The target is a TF-B3 domain-containing protein from Solanum.

Target sequence: MNTTTHSAPVQGPQKIRKTITQFEQLKSLLVLPFAFAIAHVFLHWMEEMVQLVDKGNTHCFELLDVTEENNPVNNAGAYVVKMKPCKDYAIICANLFKNRGLSYGDKVELYWDTNSHNFKFKLIN

Starting minibinder sequence: MTIEEIIEGLSQLAAALENDDRESIRELARILRRGLYGQEESEDSERFRRLKEKGRLIIYFVETPPTSEAYRELARFIRELIEQ

In silico complex, binder last:
Amino acid sequence: MNTTTHSAPVQGPQKIRKTITQFEQLKSLLVLPFAFAIAHVFLHWMEEMVQLVDKGNTHCFELLDVTEENNPVNNAGAYVVKMKPCKDYAIICANLFKNRGLSYGDKVELYWDTNSHNFKFKLIN
Amino acid sequence: MTIEEIIEGLSQLAAALENDDRESIRELARILRRGLYGQEESEDSERFRRLKEKGRLIIYFVETPPTSEAYRELARFIRELIEQ
């Protein structure tokens, strides 16, 4: 029989696969669980930038939608925020939600690409 | 701090994180912080600079009140980092 449900949704340490929740759709944001954000995003960032984000400052980056491998779509102006009252983080990228029509139940894949210094997004159905 | 001292300190920190040994975590973070943020450079290698850069981030997150899950992820990252 298959093993029980995972502690981490991603096969390798760099990617997260998740299902869009009603909350994420309503707020047009993508939740990054705290441990994932630290281990697979922020440990690849400059310390000064991480501290600025934790203090509430905006740092914008590109979010590249690579659902169609040969036709990537750039969503500039994405940024990450620290959520409250929980300790998780969230990516804010309203253009992605609008352009893809993301709804709760949609399955997506996210990762920080250390080579290109941006987030990669893929819609998986 | 020498590269060997940093590696040993980070190895000890990983073990403390895995055991949720908060007293050891605090003491190791204090010791490592002094070495990682110090102005002295005992060598000028790419590995040394990478260890210092990532070590500083590790210390930052250890000193932020993290969850036990974050401790386990930090320990895994440390062990991968020093293995190179």

Every structure described here, and the effect of every edit, is computed rather than measured.

The first mutant changes P to N at binder position 66, and predicted affinity falls. The loop proline rests against target F34, whereas the mutant cannot be placed reliably on the target. The loss may reflect what this edit does to the loop in its present surroundings. The starting design remains the parent, the best design so far.

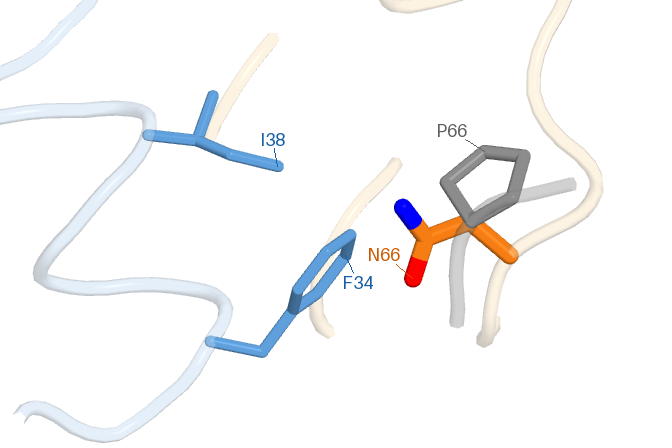
P to N at position 66 near target F34 and I38, overlaid on the parent's pose, with the old side chain gray, the new one orange and target residues blue. Only one of the repeated predictions is pictured each time, with dashes for its possible hydrogen bonds; the description keeps to bonds found in a majority of the models.

With F to I at position 77, in helix 4, predicted affinity rises. F77 lies against target L43, while I77 meets I38 and A39, and the binder shifts. Binder L57 gains target F42, binder F61 gains target F34, and binder K54 trades its hydrogen bond to the L43 backbone for packing against that residue. Binder E69 and E73 leave target A35 and A39, respectively. The smaller side chain may let the helices settle more closely. This mutant becomes the parent.

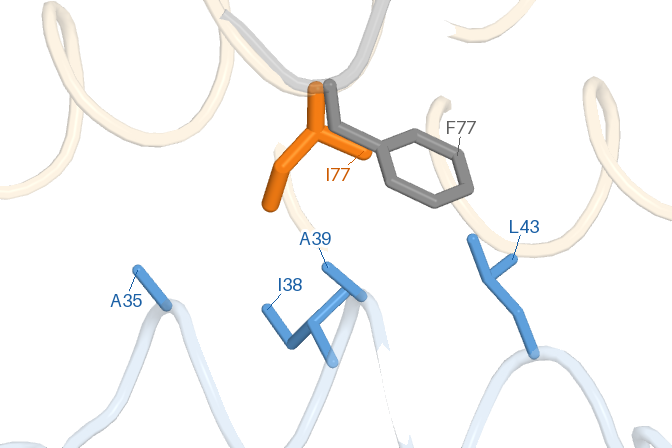
F to I at position 77 with target A35, I38, A39 and L43, the old binder overlaid on the new pose.

Changing K to R at position 54, in helix 3, leaves predicted affinity about level. Both long, positively charged side chains lie against target L43, so arginine appears to add nothing. The parent keeps K54.

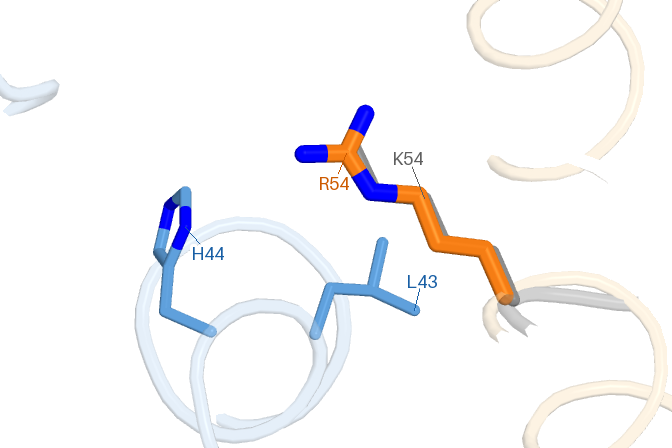
K to R at position 54, with target L43 and H44.

L to W at position 57 lowers predicted affinity sharply. In the parent, this helix 3 leucine sits among target F42, L43, E47 and V50. Tryptophan yields no dependable binding arrangement, probably because its double ring is too large for the space. The edit is dropped.

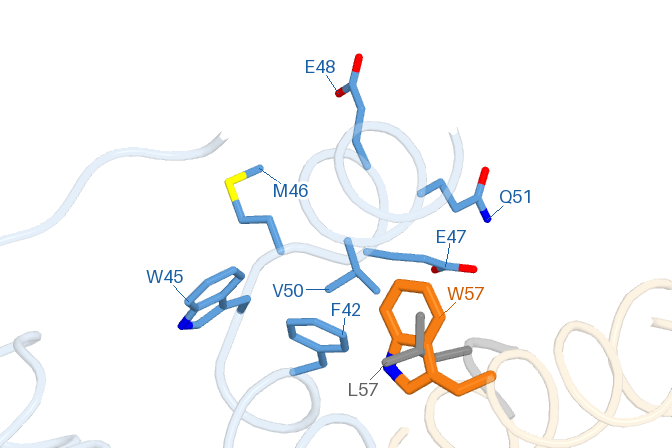
L to W at position 57, with target F42, W45, M46, E47, E48, V50 and Q51.

The next mutant combines F to E at position 61 with E to Q at position 69, and predicted affinity falls steeply. F61, in helix 3, covers target F34, I38, F42 and V50, while E69, in helix 4, forms a salt bridge with target K87. The mutant has no trustworthy placement. A charge on that hydrophobic patch is a likely cost, but it cannot be separated from neutralizing position 69. Neither edit is kept.

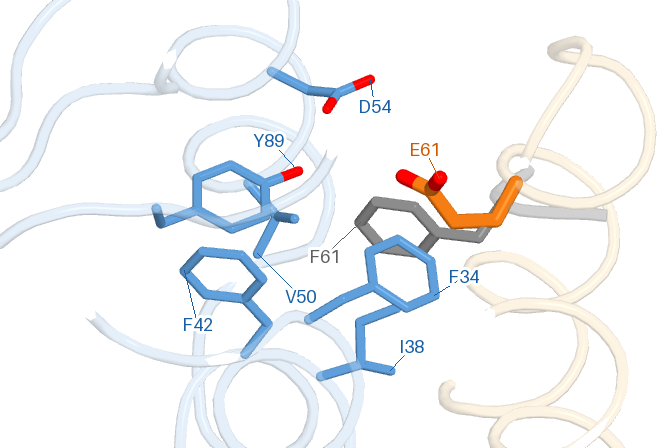
F to E at position 61, overlaid on the parent's pose, with target F34, I38, F42, V50, D54 and Y89.

E to D at position 69 makes little difference to predicted affinity. The shorter aspartate no longer lies against target K87 but still forms the salt bridge, suggesting that the extra length is dispensable. The parent is unchanged.

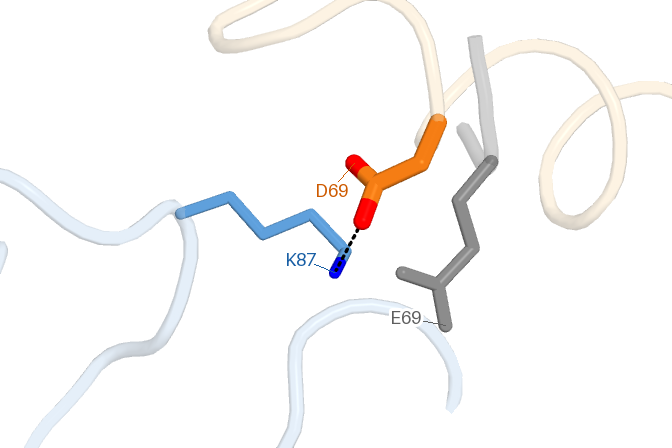
E to D at position 69, with target K87.

Predicted affinity drops heavily with L to R at position 57. Leucine's contacts with target F42, L43, E47 and V50 give way to an uncertain placement. Arginine could in principle pair with E47, but a long, charged side chain seems ill suited to this mostly nonpolar site. Leucine is retained.

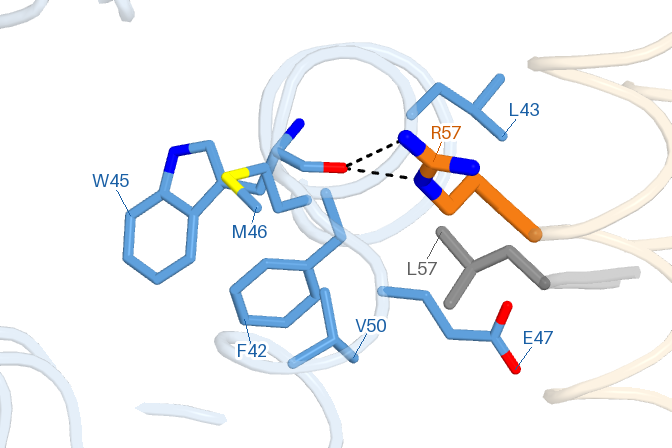
L to R at position 57, with target F42, L43, W45, M46, E47 and V50.

For L to Y at position 57, the fall in predicted affinity is also large, and no convincing complex emerges. As with tryptophan, a rigid ring probably cannot fit where leucine nestles between target F42, L43 and V50. The parent stands.

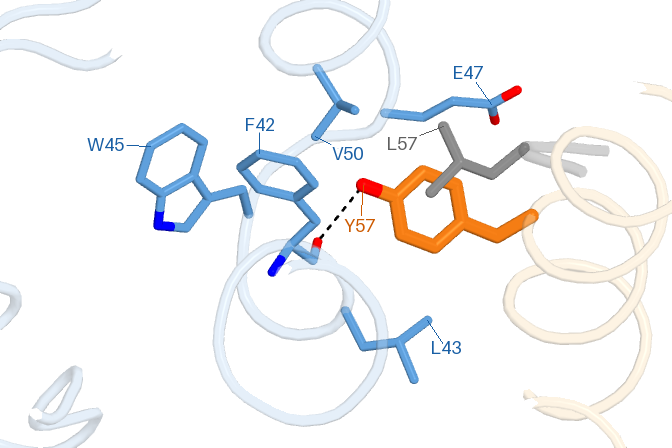
L to Y at position 57, with target F42, L43, W45, E47 and V50.

A triple mutant carries E to A at position 23, Y to H at position 37 and E to Q at position 73, and its predicted affinity rises. Position 23, in helix 2, makes no consistent target contact either way. In the same helix, H37 loses tyrosine's hydrogen bond to target E47. In helix 4, Q73 stays against target A35 but gives up F34 and a salt bridge with K87. These losses do not explain the gain, and no single edit can be credited. All three enter the parent.

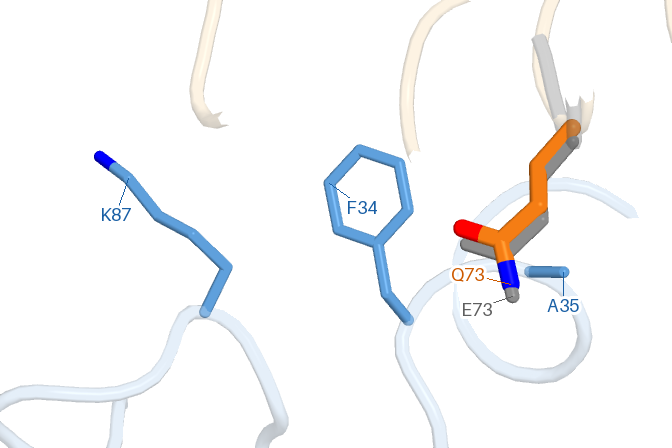
E to Q at position 73, with target F34, A35 and K87.

L to F at position 57 brings a steep fall in predicted affinity. Where leucine fits against target F42, L43, E47 and V50, phenylalanine leaves the binder without a reliable position. Since this ring is wholly nonpolar, size or shape is the likely problem. The edit is discarded.

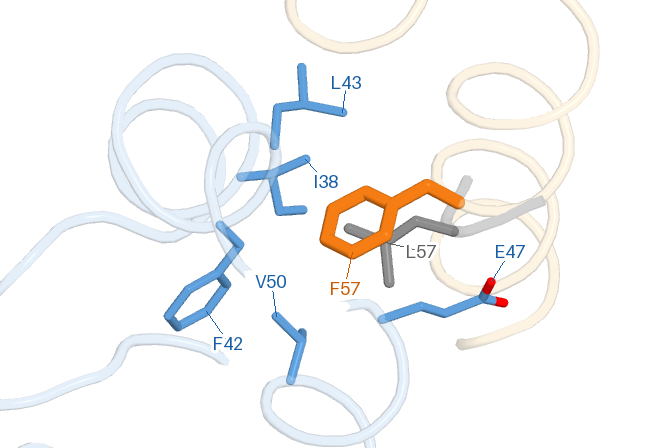
L to F at position 57, with target I38, F42, L43, E47 and V50.

Together, Y to M at position 60, F to M at position 61 and I to L at position 77 lower predicted affinity greatly. In the parent, Y60 of helix 3 lies along target Q51 and D54 and hydrogen-bonds to D54, F61 covers the hydrophobic patch, and I77 meets target I38 and A39. The mutant cannot be placed with any certainty. Methionine lacks both the flat ring and tyrosine's hydroxyl, though the share of each edit is unknown. None is kept.

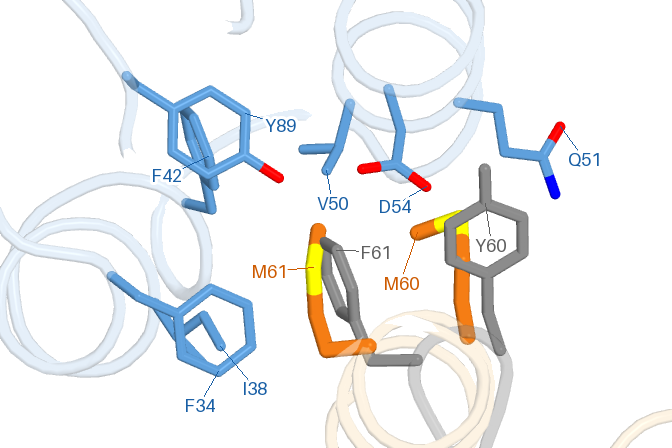
F to M at position 61 and Y to M at position 60, with target F34, I38, F42, V50, Q51, D54 and Y89.

When F to Q at position 61 is the only edit, predicted affinity falls sharply. Glutamine still touches target I38 but loses F34, F42 and V50. A flexible polar side chain evidently covers this patch poorly, so the parent keeps phenylalanine.

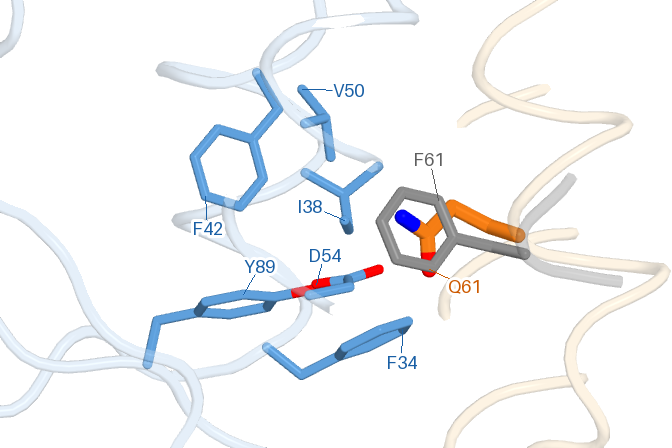
F to Q at position 61, with target F34, I38, F42, V50, D54 and Y89.

Predicted affinity rises with L to I at position 57. Isoleucine keeps target L43, E47 and V50 and releases F42, while the neighboring binder residue I58 gains contact with target L43. The volume is the same but the branch sits nearer the backbone, which may seat helix 3 better. This mutant is the new parent.

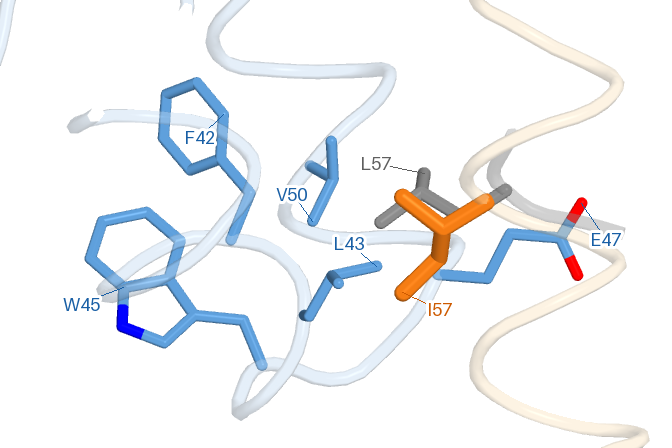
L to I at position 57, with target F42, L43, W45, E47 and V50.

Pairing T to Q at position 64 with P to N at position 66 raises predicted affinity. In this loop, T64 only grazes target D54, and P66 by now has no consistent contact. The longer Q64 hydrogen-bonds to target D54 and K87, and both N66 and the backbone of binder P65 also bond to K87. This polar network plausibly accounts for the gain. Asparagine alone was unfavorable in the starting design, so its effect seems to depend on Q64 or on the intervening edits. Both edits are carried forward.

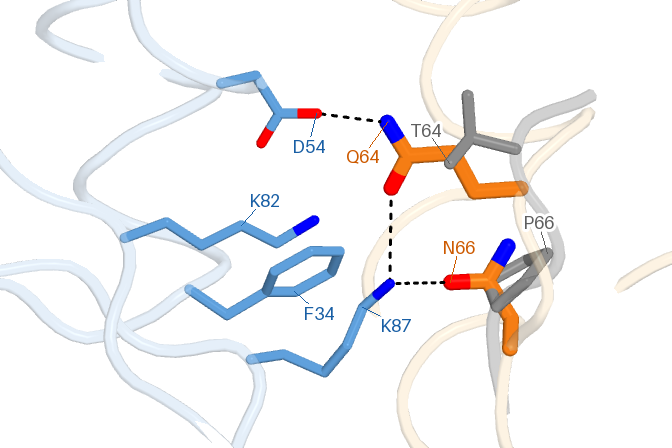
T to Q at position 64 and P to N at position 66, with target F34, D54, K82 and K87.

F to R at position 61 lowers predicted affinity. Arginine keeps target I38, reaches F34 and forms a salt bridge with D54, but leaves F42 and V50 and approaches the like charge of K82. Binder R33 gains a salt bridge with target E47, while binder I57 loses target V50 and binder Q64 loses its bond to target D54. The new charge pairs apparently cannot replace the ring's hydrophobic cover. The parent is retained.

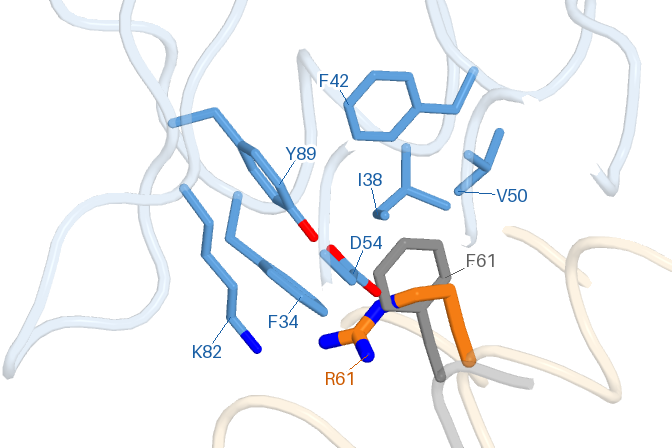
F to R at position 61, with target F34, I38, F42, V50, D54, K82 and Y89.

Combining R to K at position 56, I to L at position 57 and P to L at position 65 causes a large fall in predicted affinity. In helix 3, R56 forms a salt bridge with target E47, which K56 hardly reaches. L57 regains target F42 as binder I58 loses target L43. L65 meets target F34, but the loop loses its bonds from positions 65 and 66 to target K87 and from position 64 to target D54. The disrupted loop and the return to leucine may both contribute. All three edits are dropped.

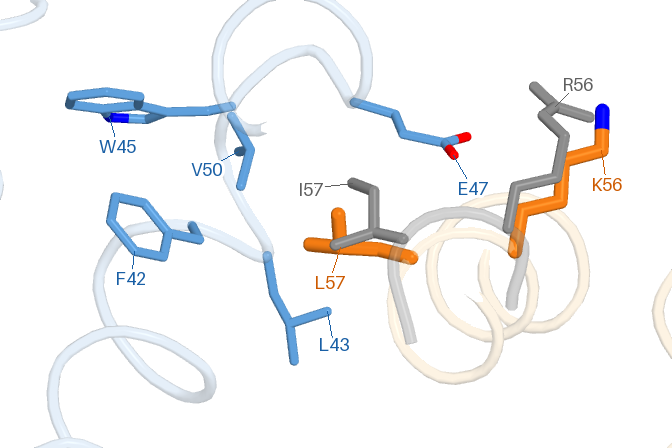
I to L at position 57 and R to K at position 56, with target F42, L43, W45, E47 and V50.

With R to T at position 56, predicted affinity holds roughly steady. Threonine still touches target E47 but cannot form the salt bridge. That bridge therefore seems to contribute little, and its loss is unlikely to explain the preceding mutant. R56 stays in the parent.

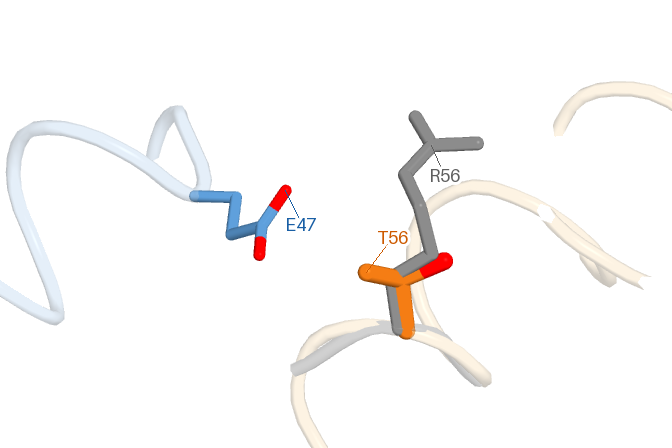
R to T at position 56, with target E47.

L to Q at position 74, in helix 4, sends predicted affinity far down. Leucine rests on target F34, while the glutamine mutant has no credible placement. A polar amide probably suits that ring poorly and may also disturb the binder's own helix packing. The edit is not kept.

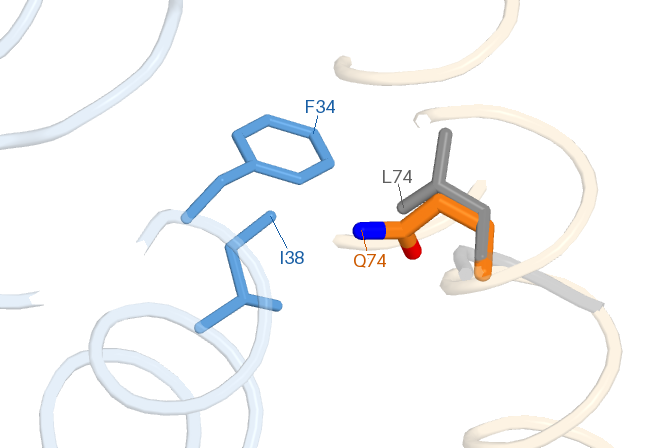
L to Q at position 74, overlaid on the parent's pose, with target F34 and I38.

The best design overall is the parent formed by the paired edits at positions 64 and 66, which also carries A23, H37, I57, Q73 and I77. Its predicted affinity is far above that of the start, and its interface is modelled with confidence.

Final sequence: MTIEEIIEGLSQLAAALENDDRASIRELARILRRGLHGQEESEDSERFRRLKEKGRIIIYFVEQPNTSEAYRQLARIIRELIEQ

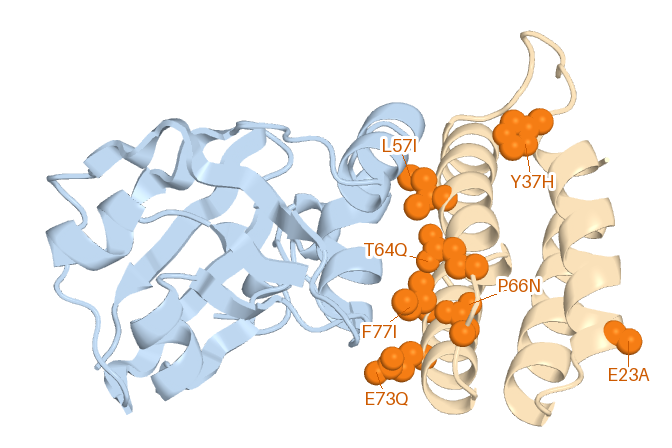
The final complex, with the target pale blue, the binder pale orange and side chains that differ from the start as orange spheres.

For this target, the predictions favor closely fitted hydrophobic side chains over the helical surface formed by F34, I38, F42, L43 and V50. Binder position 57 needs a compact aliphatic residue, with isoleucine ahead of leucine, and position 61 does best with phenylalanine. In helix 4, leucine suits position 74 against target F34, and isoleucine outperforms phenylalanine at position 77 beside target A35, I38 and A39.

At the polar edge, the favored design offers hydrogen bonds to target D54 and K87 through binder Y60, Q64, the P65 backbone and N66, although these residues were tested mostly in combination. Binder positions 54, 56 and 69 tolerate the single edits tried, and added salt bridges do not guarantee a predicted gain. The predictions argue against aromatic rings or arginine at position 57, polar or charged side chains at position 61, and glutamine at position 74.